# Minibinder design against an archaeal N-acetyltransferase

The site on this archaeal N-acetyltransferase poses a mixed chemical problem: its strands expose aliphatic and aromatic side chains alongside arginine and a cluster of acidic residues. A binder has to cover nonpolar surface while accommodating both kinds of charge. All structures and binding outcomes here are computed predictions, with no experimental measurement behind them.

Target sequence: MESFSGEKVTLRPPREEDCELLASLRNDLRTQGWNQRLPPTRTPEIIKEKLKELGKKPNTALLMIDTKEDGAVGYVDYSERPPRLGATIGISIGTEHWGKGYALEAIELLLEFLFEERGLQVVSGWTLSGNKRAVGAAKKLGFERSARVREGAMIGGRVHDTVLMDMIREEYFESRGKENGMKGGGR

Starting binder, 68 residues: PDYDLDEIEARVDKLIKKFNEEDEKKTMAELMKLLANPKVPQKDKNRILRMIWRLIFLYDLWKKFGLQ

Predicted structure:
Amino acid sequence: MESFSGEKVTLRPPREEDCELLASLRNDLRTQGWNQRLPPTRTPEIIKEKLKELGKKPNTALLMIDTKEDGAVGYVDYSERPPRLGATIGISIGTEHWGKGYALEAIELLLEFLFEERGLQVVSGWTLSGNKRAVGAAKKLGFERSARVREGAMIGGRVHDTVLMDMIREEYFESRGKENGMKGGGR
Amino acid sequence: PDYDLDEIEARVDKLIKKFNEEDEKKTMAELMKLLANPKVPQKDKNRILRMIWRLIFLYDLWKKFGLQ
Repeated sequence: MESFSGEKVTLRPPREEDCELLASLRNDLRTQGWNQRLPPTRTPEIIKEKLKELGKKPNTALLMIDTKEDGAVGYVDYSERPPRLGATIGISIGTEHWGKGYALEAIELLLEFLFEERGLQVVSGWTLSGNKRAVGAAKKLGFERSARVREGAMIGGRVHDTVLMDMIREEYFESRGKENGMKGGGR
Repeated sequence: PDYDLDEIEARVDKLIKKFNEEDEKKTMAELMKLLANPKVPQKDKNRILRMIWRLIFLYDLWKKFGLQ
């Protein structure tokens, strides 16, 4: 997979040196934004092995959020289900890097890739209903709440309500003023 | 139309309140069949896609946490 760049953020494949950051993000429950795809492990070696497993799946990837100002600060991930129809996405950013617009830019770049290059019909993600930062960010990006499941998750011995946020292909293109479909008439 | 999306969505809403694996599989199969039908207009396909991802979300939560 190639890297994708915006104003502050580049999404790039993970490198071996990223495994320490990925492990630290996993060890900090505050950084768990959307869909937890990394194992509940705390060592770089286990992260390295899991990245090898992900690399074997053709419709799933994890990309580092690499920034001009702060270097690597987090990751995004996606899994197509089924392939070429839709994807579930996730994001995690270290708390010391919040408030700089990195999450919004990282997800926007991922949406461009998934809708425009992969041609998907729907992109979705879930989080805890009480995670107002994640829900607010999703709404700013144009996601809609599609479902709320009371007591849908257990984390740290506590039950939590969960919310599904999704975006349909038509909504993505309309909200961004882009032409849906590159068939015959586009550039 | 030969289908009733309001009725299907009501079944999805019931599954959201109380998950049932057999009913989820039946409803998912019905939604996938409608999605593949070329006579279903895109507006309805968009609504079907949302319901499919609601079921994927429910199944993933149930498999991971088993709370319902």

The binder meets the site mainly through helix 3. Each design is made from, and compared with, the parent sequence, meaning the best so far. Edits always refer to the binder, and target residues are marked as such.

1. E21L with E22K ranks better, and the pair enters the parent sequence. Neither helix 2 position has a lasting contact with the target before or after, so the contacts do not explain the gain.

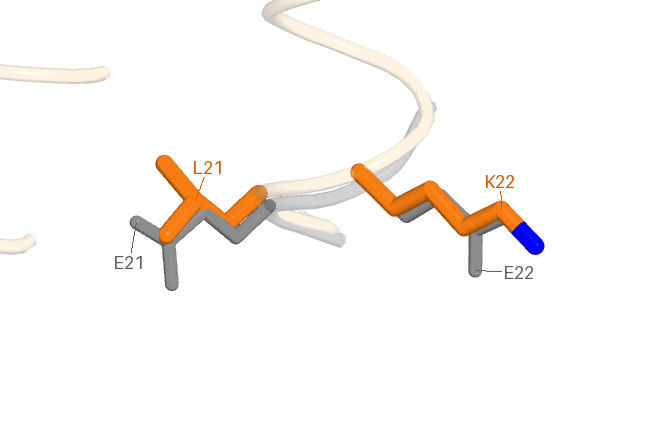
E21L and E22K, with old side chains in gray and new in orange; target residues, blue in close-ups, are too distant to appear here. Here and below, any dashes link polar atoms that lie close in one sampled model; the text follows the consensus of the predictions, so the two can differ.

2. F57W weakens predicted binding and is dropped. On helix 3, F57 lies against target W126, A147, V149, T162, V163 and L164. Tryptophan keeps these and adds target R148, but binder L61 loses target T162, suggesting that the larger ring disturbs its neighbor.

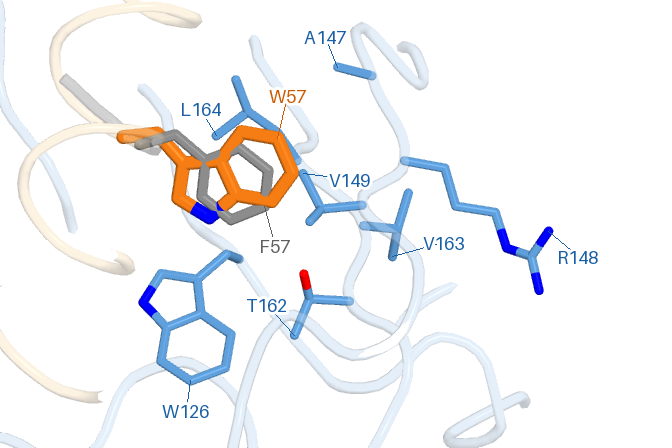
F57W among target W126, A147, R148, V149 and L164.

3. F57E with L58A ranks far worse. The design has no reliably modelled placement, so its contacts cannot be read. Since L58 only grazes target V149, the likelier cause is replacing the well-packed F57 ring with a charge, although the edits are not separated.

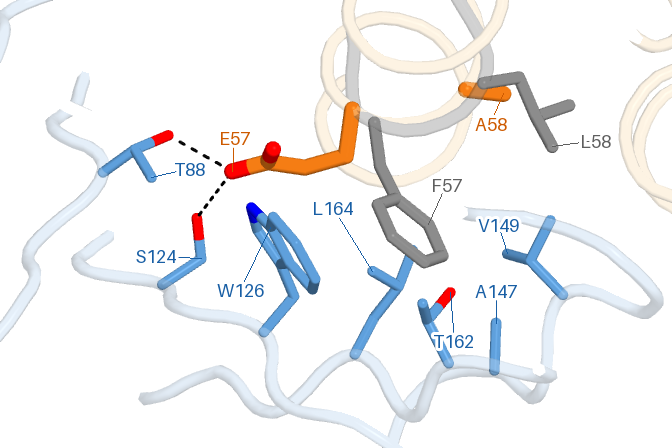
F57E and L58A with target W126, V149, T162 and L164.

4. With L61I and F65T, the design is expected to be a weaker binder. I61 retains target V149 and G152 but loses target W126 and T162, while T65 gives up the ring's packing against target W126, A153, M154 and I155. These β-branched replacements probably lack the reach needed at this end of helix 3.

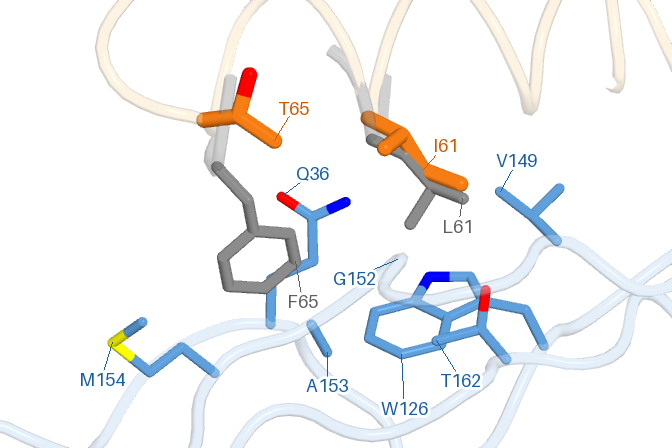
L61I and F65T with target W126, V149, G152, A153 and M154.

5. Predicted binding is far weaker with L21S, W53F, L61V and F65P. Position 21 stays off the interface, and F53 trades target L85 and S124 for target P82. V61 reaches only target G152, P65 disengages, and the unedited F57 loses part of its packing. Smaller side chains and a helix-disrupting proline may share the blame.

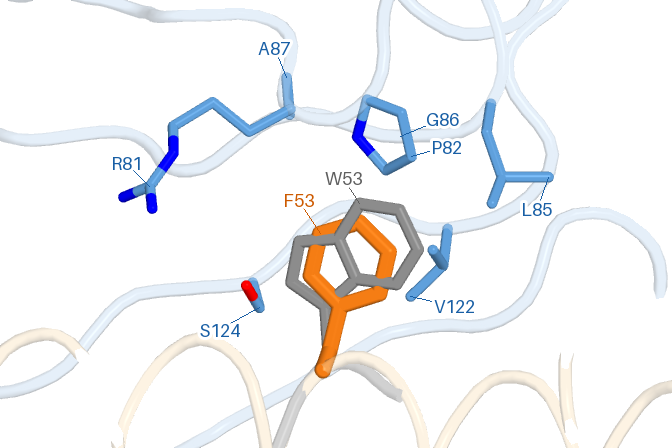
W53F with target R81, P82, L85, V122 and S124.

6. I48A ranks about the same and is not kept. Neither side chain at this helix 3 position steadily touches the target, consistent with a neutral edit.

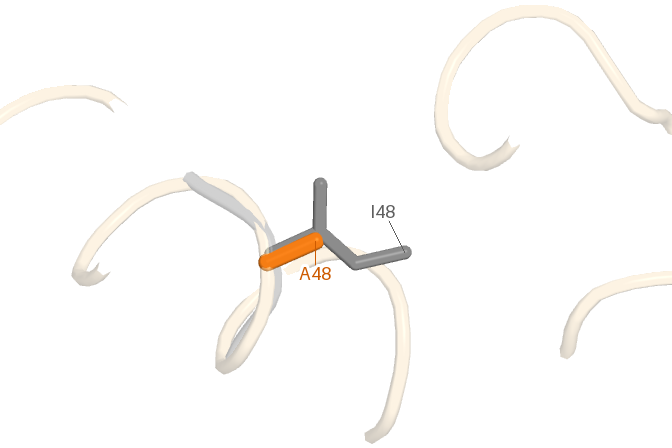
I48A, with no target residue near enough to draw.

7. Q42R, D60N, F65I and Q68I together rank far worse. No dependable bound arrangement emerges. In the parent sequence, D60 forms a salt bridge with target R81 and F65 covers the patch around target W126, whereas Q42 and Q68 make little or no contact. Removing the charge and the ring is a plausible cause.

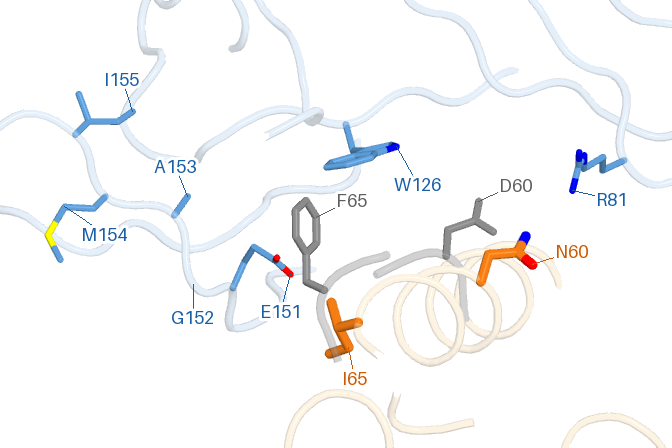
F65I and D60N with target R81, W126, A153, M154 and I155.

8. W53M strengthens predicted binding and is carried forward. Methionine keeps target V122 and S124, releases target R81, L85 and G86, and reaches target A87. Binder M32 and I52 now meet target P82, and binder L49 moves from target L85 to V122. A slimmer, flexible side chain may let helices 2 and 3 settle more closely against the site.

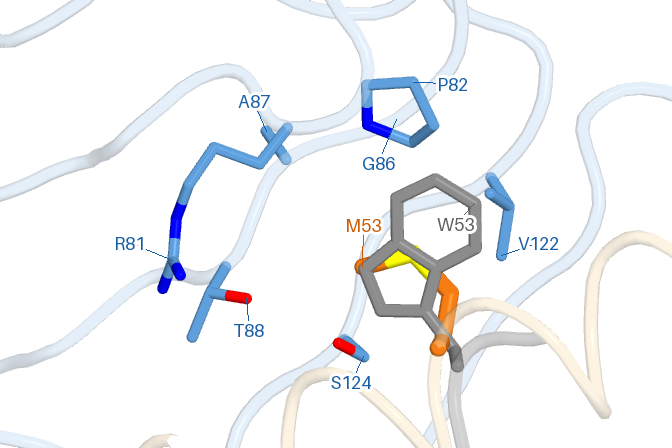
W53M with target R81, P82, A87, V122 and S124.

9. L49S with R54L leaves predicted binding about the same, so the parent sequence stands. S49 only brushes target Q121 and V122. L54 loses the hydrogen bonds to target S146 but still lies against target A147 and L164. Either the lost contacts matter little, or gains such as binder I52 against target L85 offset them.

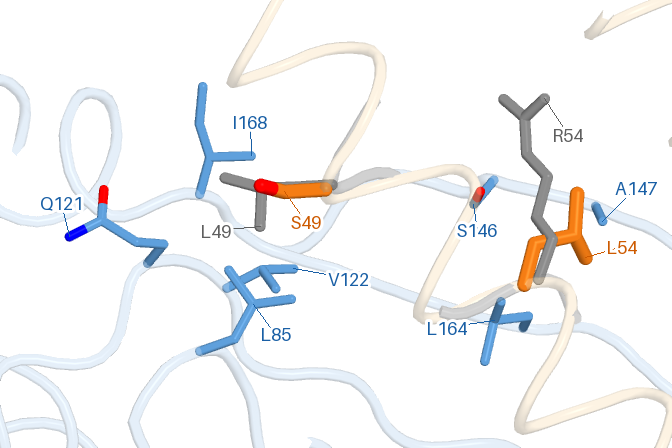
R54L and L49S with target Q121, V122, S146, A147 and L164.

10. I16L makes no clear difference to the ranking and is not adopted here. Both isomers pack from helix 1 against target V149. Binder F19 loses its contact with target G152 at no evident cost.

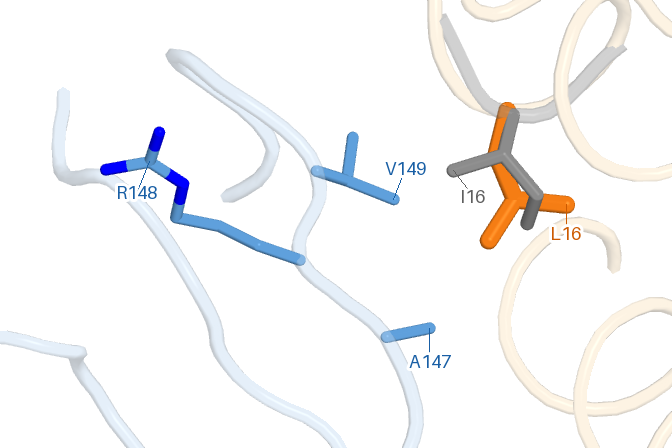
I16L beside target A147, R148 and V149.

11. With K18T, predicted binding is essentially unchanged, and the parent sequence stays. This loop position does not engage the target as either lysine or threonine.

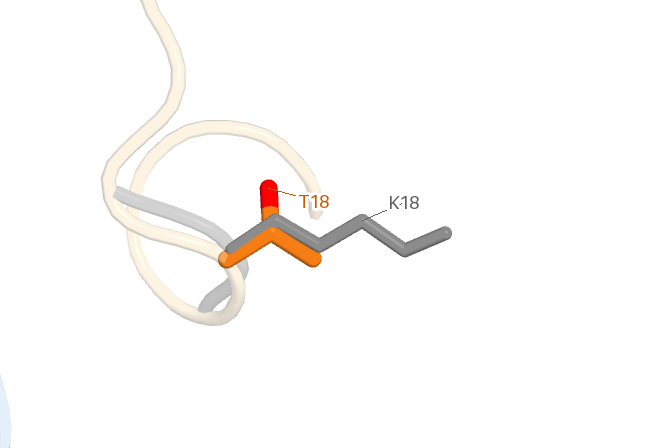
K18T, with no target residue in drawing range.

12. F19I is expected to give a far weaker binder. From the loop after helix 1, F19 touches target V149 and G152; isoleucine keeps only V149, and binder L61 loses target T162. Designs 9 and 10 lose the same glycine contact harmlessly, so that loss alone is no explanation. The ring may also support the neighboring packing.

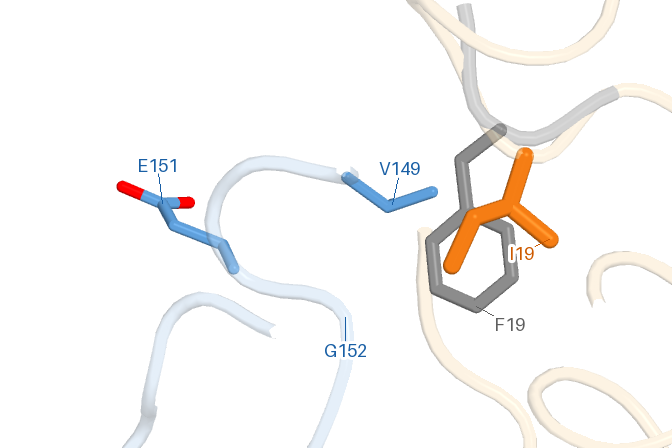
F19I with target V149, E151 and G152.

13. The combination of R50E, R54K, F57Y and F65M ranks far worse. R50 forms salt bridges with target E144, D166 and E171, whereas E50 puts a like charge beside target D166. K54 keeps a hydrogen bond to the backbone of target S146, Y57 gains one to target T162, M65 leaves the patch that F65 covers, and the binder shifts. Repulsion and lost packing probably both contribute.

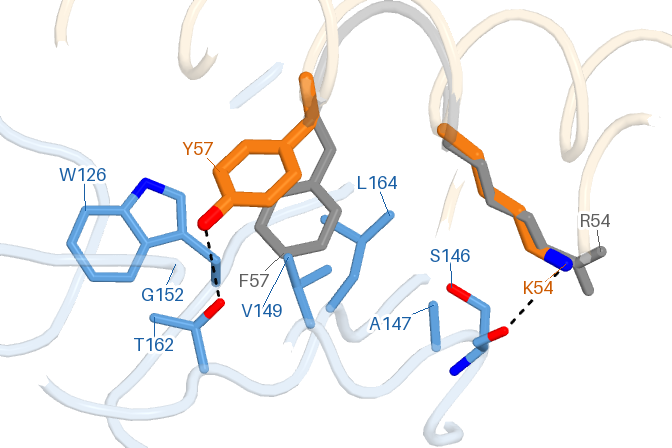
F57Y and R54K with target W126, S146, V149, T162 and L164.

14. F19R with R50Y makes predicted binding far weaker. The binder cannot be placed with confidence. The edits remove both the ring against target V149 and the positive charge facing the target's acidic cluster; design 12 suggests that losing F19 could be costly by itself.

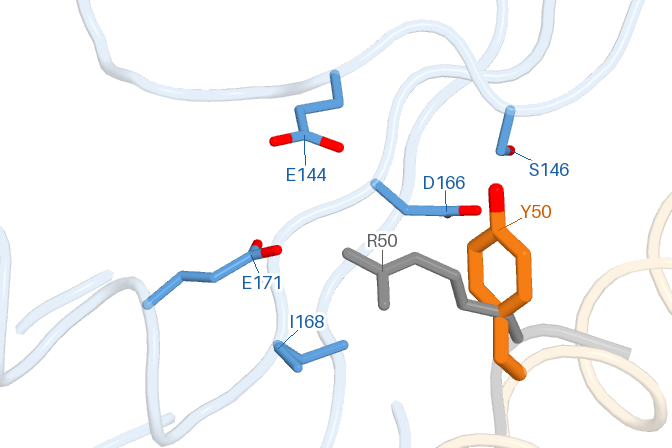
R50Y with target E144, D166, I168 and E171.

15. The design carrying Y59P and D60W ranks far worse. W60 exchanges the salt bridge to target R81 for packing against target N35 and W126, and P59 loses tyrosine's glancing contact with that arginine. Binder F57 also loses target V149. Proline probably distorts helix 3, but its effect cannot be separated from the lost charge.

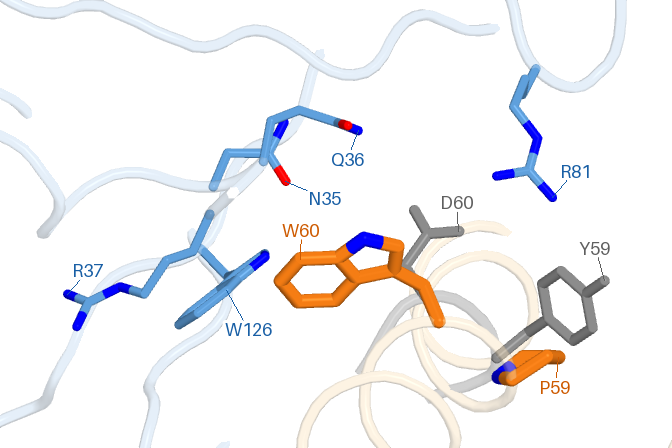
D60W and Y59P with target N35, R81 and W126.

16. Predicted binding is stronger with I16L, E24R, L35F and Q42R, and all join the parent sequence. R42 hydrogen-bonds to target Q121, which glutamine only grazes, and F35 takes over leucine's packing against target L85. L16 loosens from target V149, R24 stays off the interface, and binder R50 loses its salt bridge to target E144. The new hydrogen bond and the broader side chain at 35 may help, but neither is tested alone.

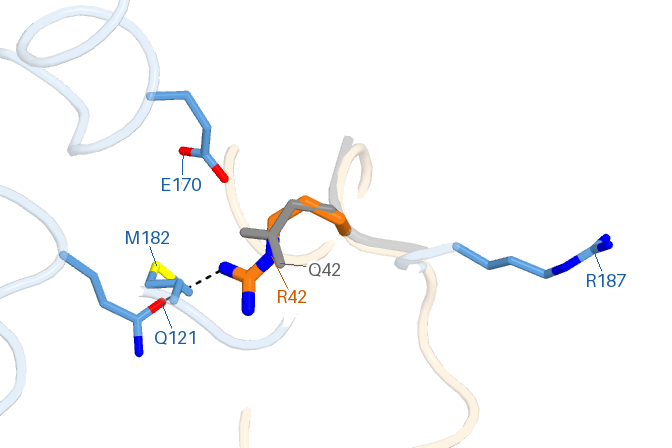
Q42R with target Q121, E170, M182 and R187.

17. L16M, R42I, R54W and L58N yield what is expected to be a far weaker binder. I42 loses the hydrogen bond to target Q121, while M16 and N58 remain marginal contacts. W54 still meets target S146, A147 and L164, but binder N46 loses target I168 and E170, and binder M32 loses target P82. The edits together may unseat the start of helix 3.

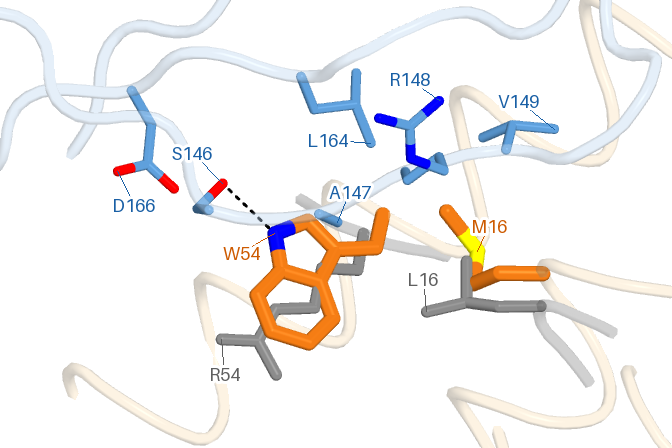
R54W and L16M with target S146, A147, R148, V149 and L164.

18. F65Y ranks about level with the parent sequence and is not kept. Tyrosine preserves the packing against target W126, A153, M154 and I155, suggesting that either ring suits this patch. A new hydrogen bond from binder K64 to the backbone of target Q36 brings no clear benefit.

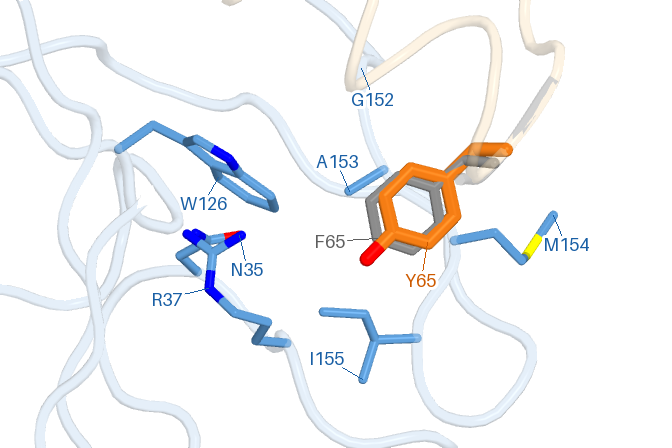
F65Y with target W126, A153, M154 and I155.

The best overall is design 16, which ranks far better than the start and carries I16L, E21L, E22K, E24R, L35F, Q42R and W53M.

Final sequence: PDYDLDEIEARVDKLLKKFNLKDRKKTMAELMKLFANPKVPRKDKNRILRMIMRLIFLYDLWKKFGLQ

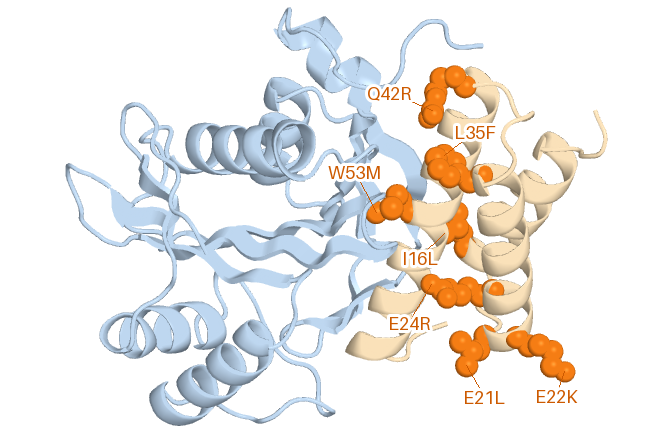
The final complex, with the target in pale blue, the binder in pale orange and side chains that differ from the start as orange spheres.

The predictions favor a binder whose helix 3 lays closely fitted nonpolar side chains across the target's strands. That means methionine at 53 against target V122 and S124, phenylalanine at 57 and leucine at 61 around target W126 and V149, and phenylalanine or tyrosine at 65 against target A153 to I155. Phenylalanine is also preferred to isoleucine at loop position 19. Binder M32, F35 and I52 extend the nonpolar cover to target P82 and L85.

Around this core, the favored designs match the target's polar groups: R50 with target D166 and E171, D60 with target R81, N46 with target E170, and R42 with target Q121. Support for these pairings comes from modelled contacts and combined edits only. Positions 18 and 48 tolerate the replacements tried, as do 49 and 54 when changed together to serine and leucine. The predictions argue against tryptophan at 53 or 57 and, less directly, against acidic residues at 50 or 57, β-branched residues at 61 and 65, and proline in helix 3.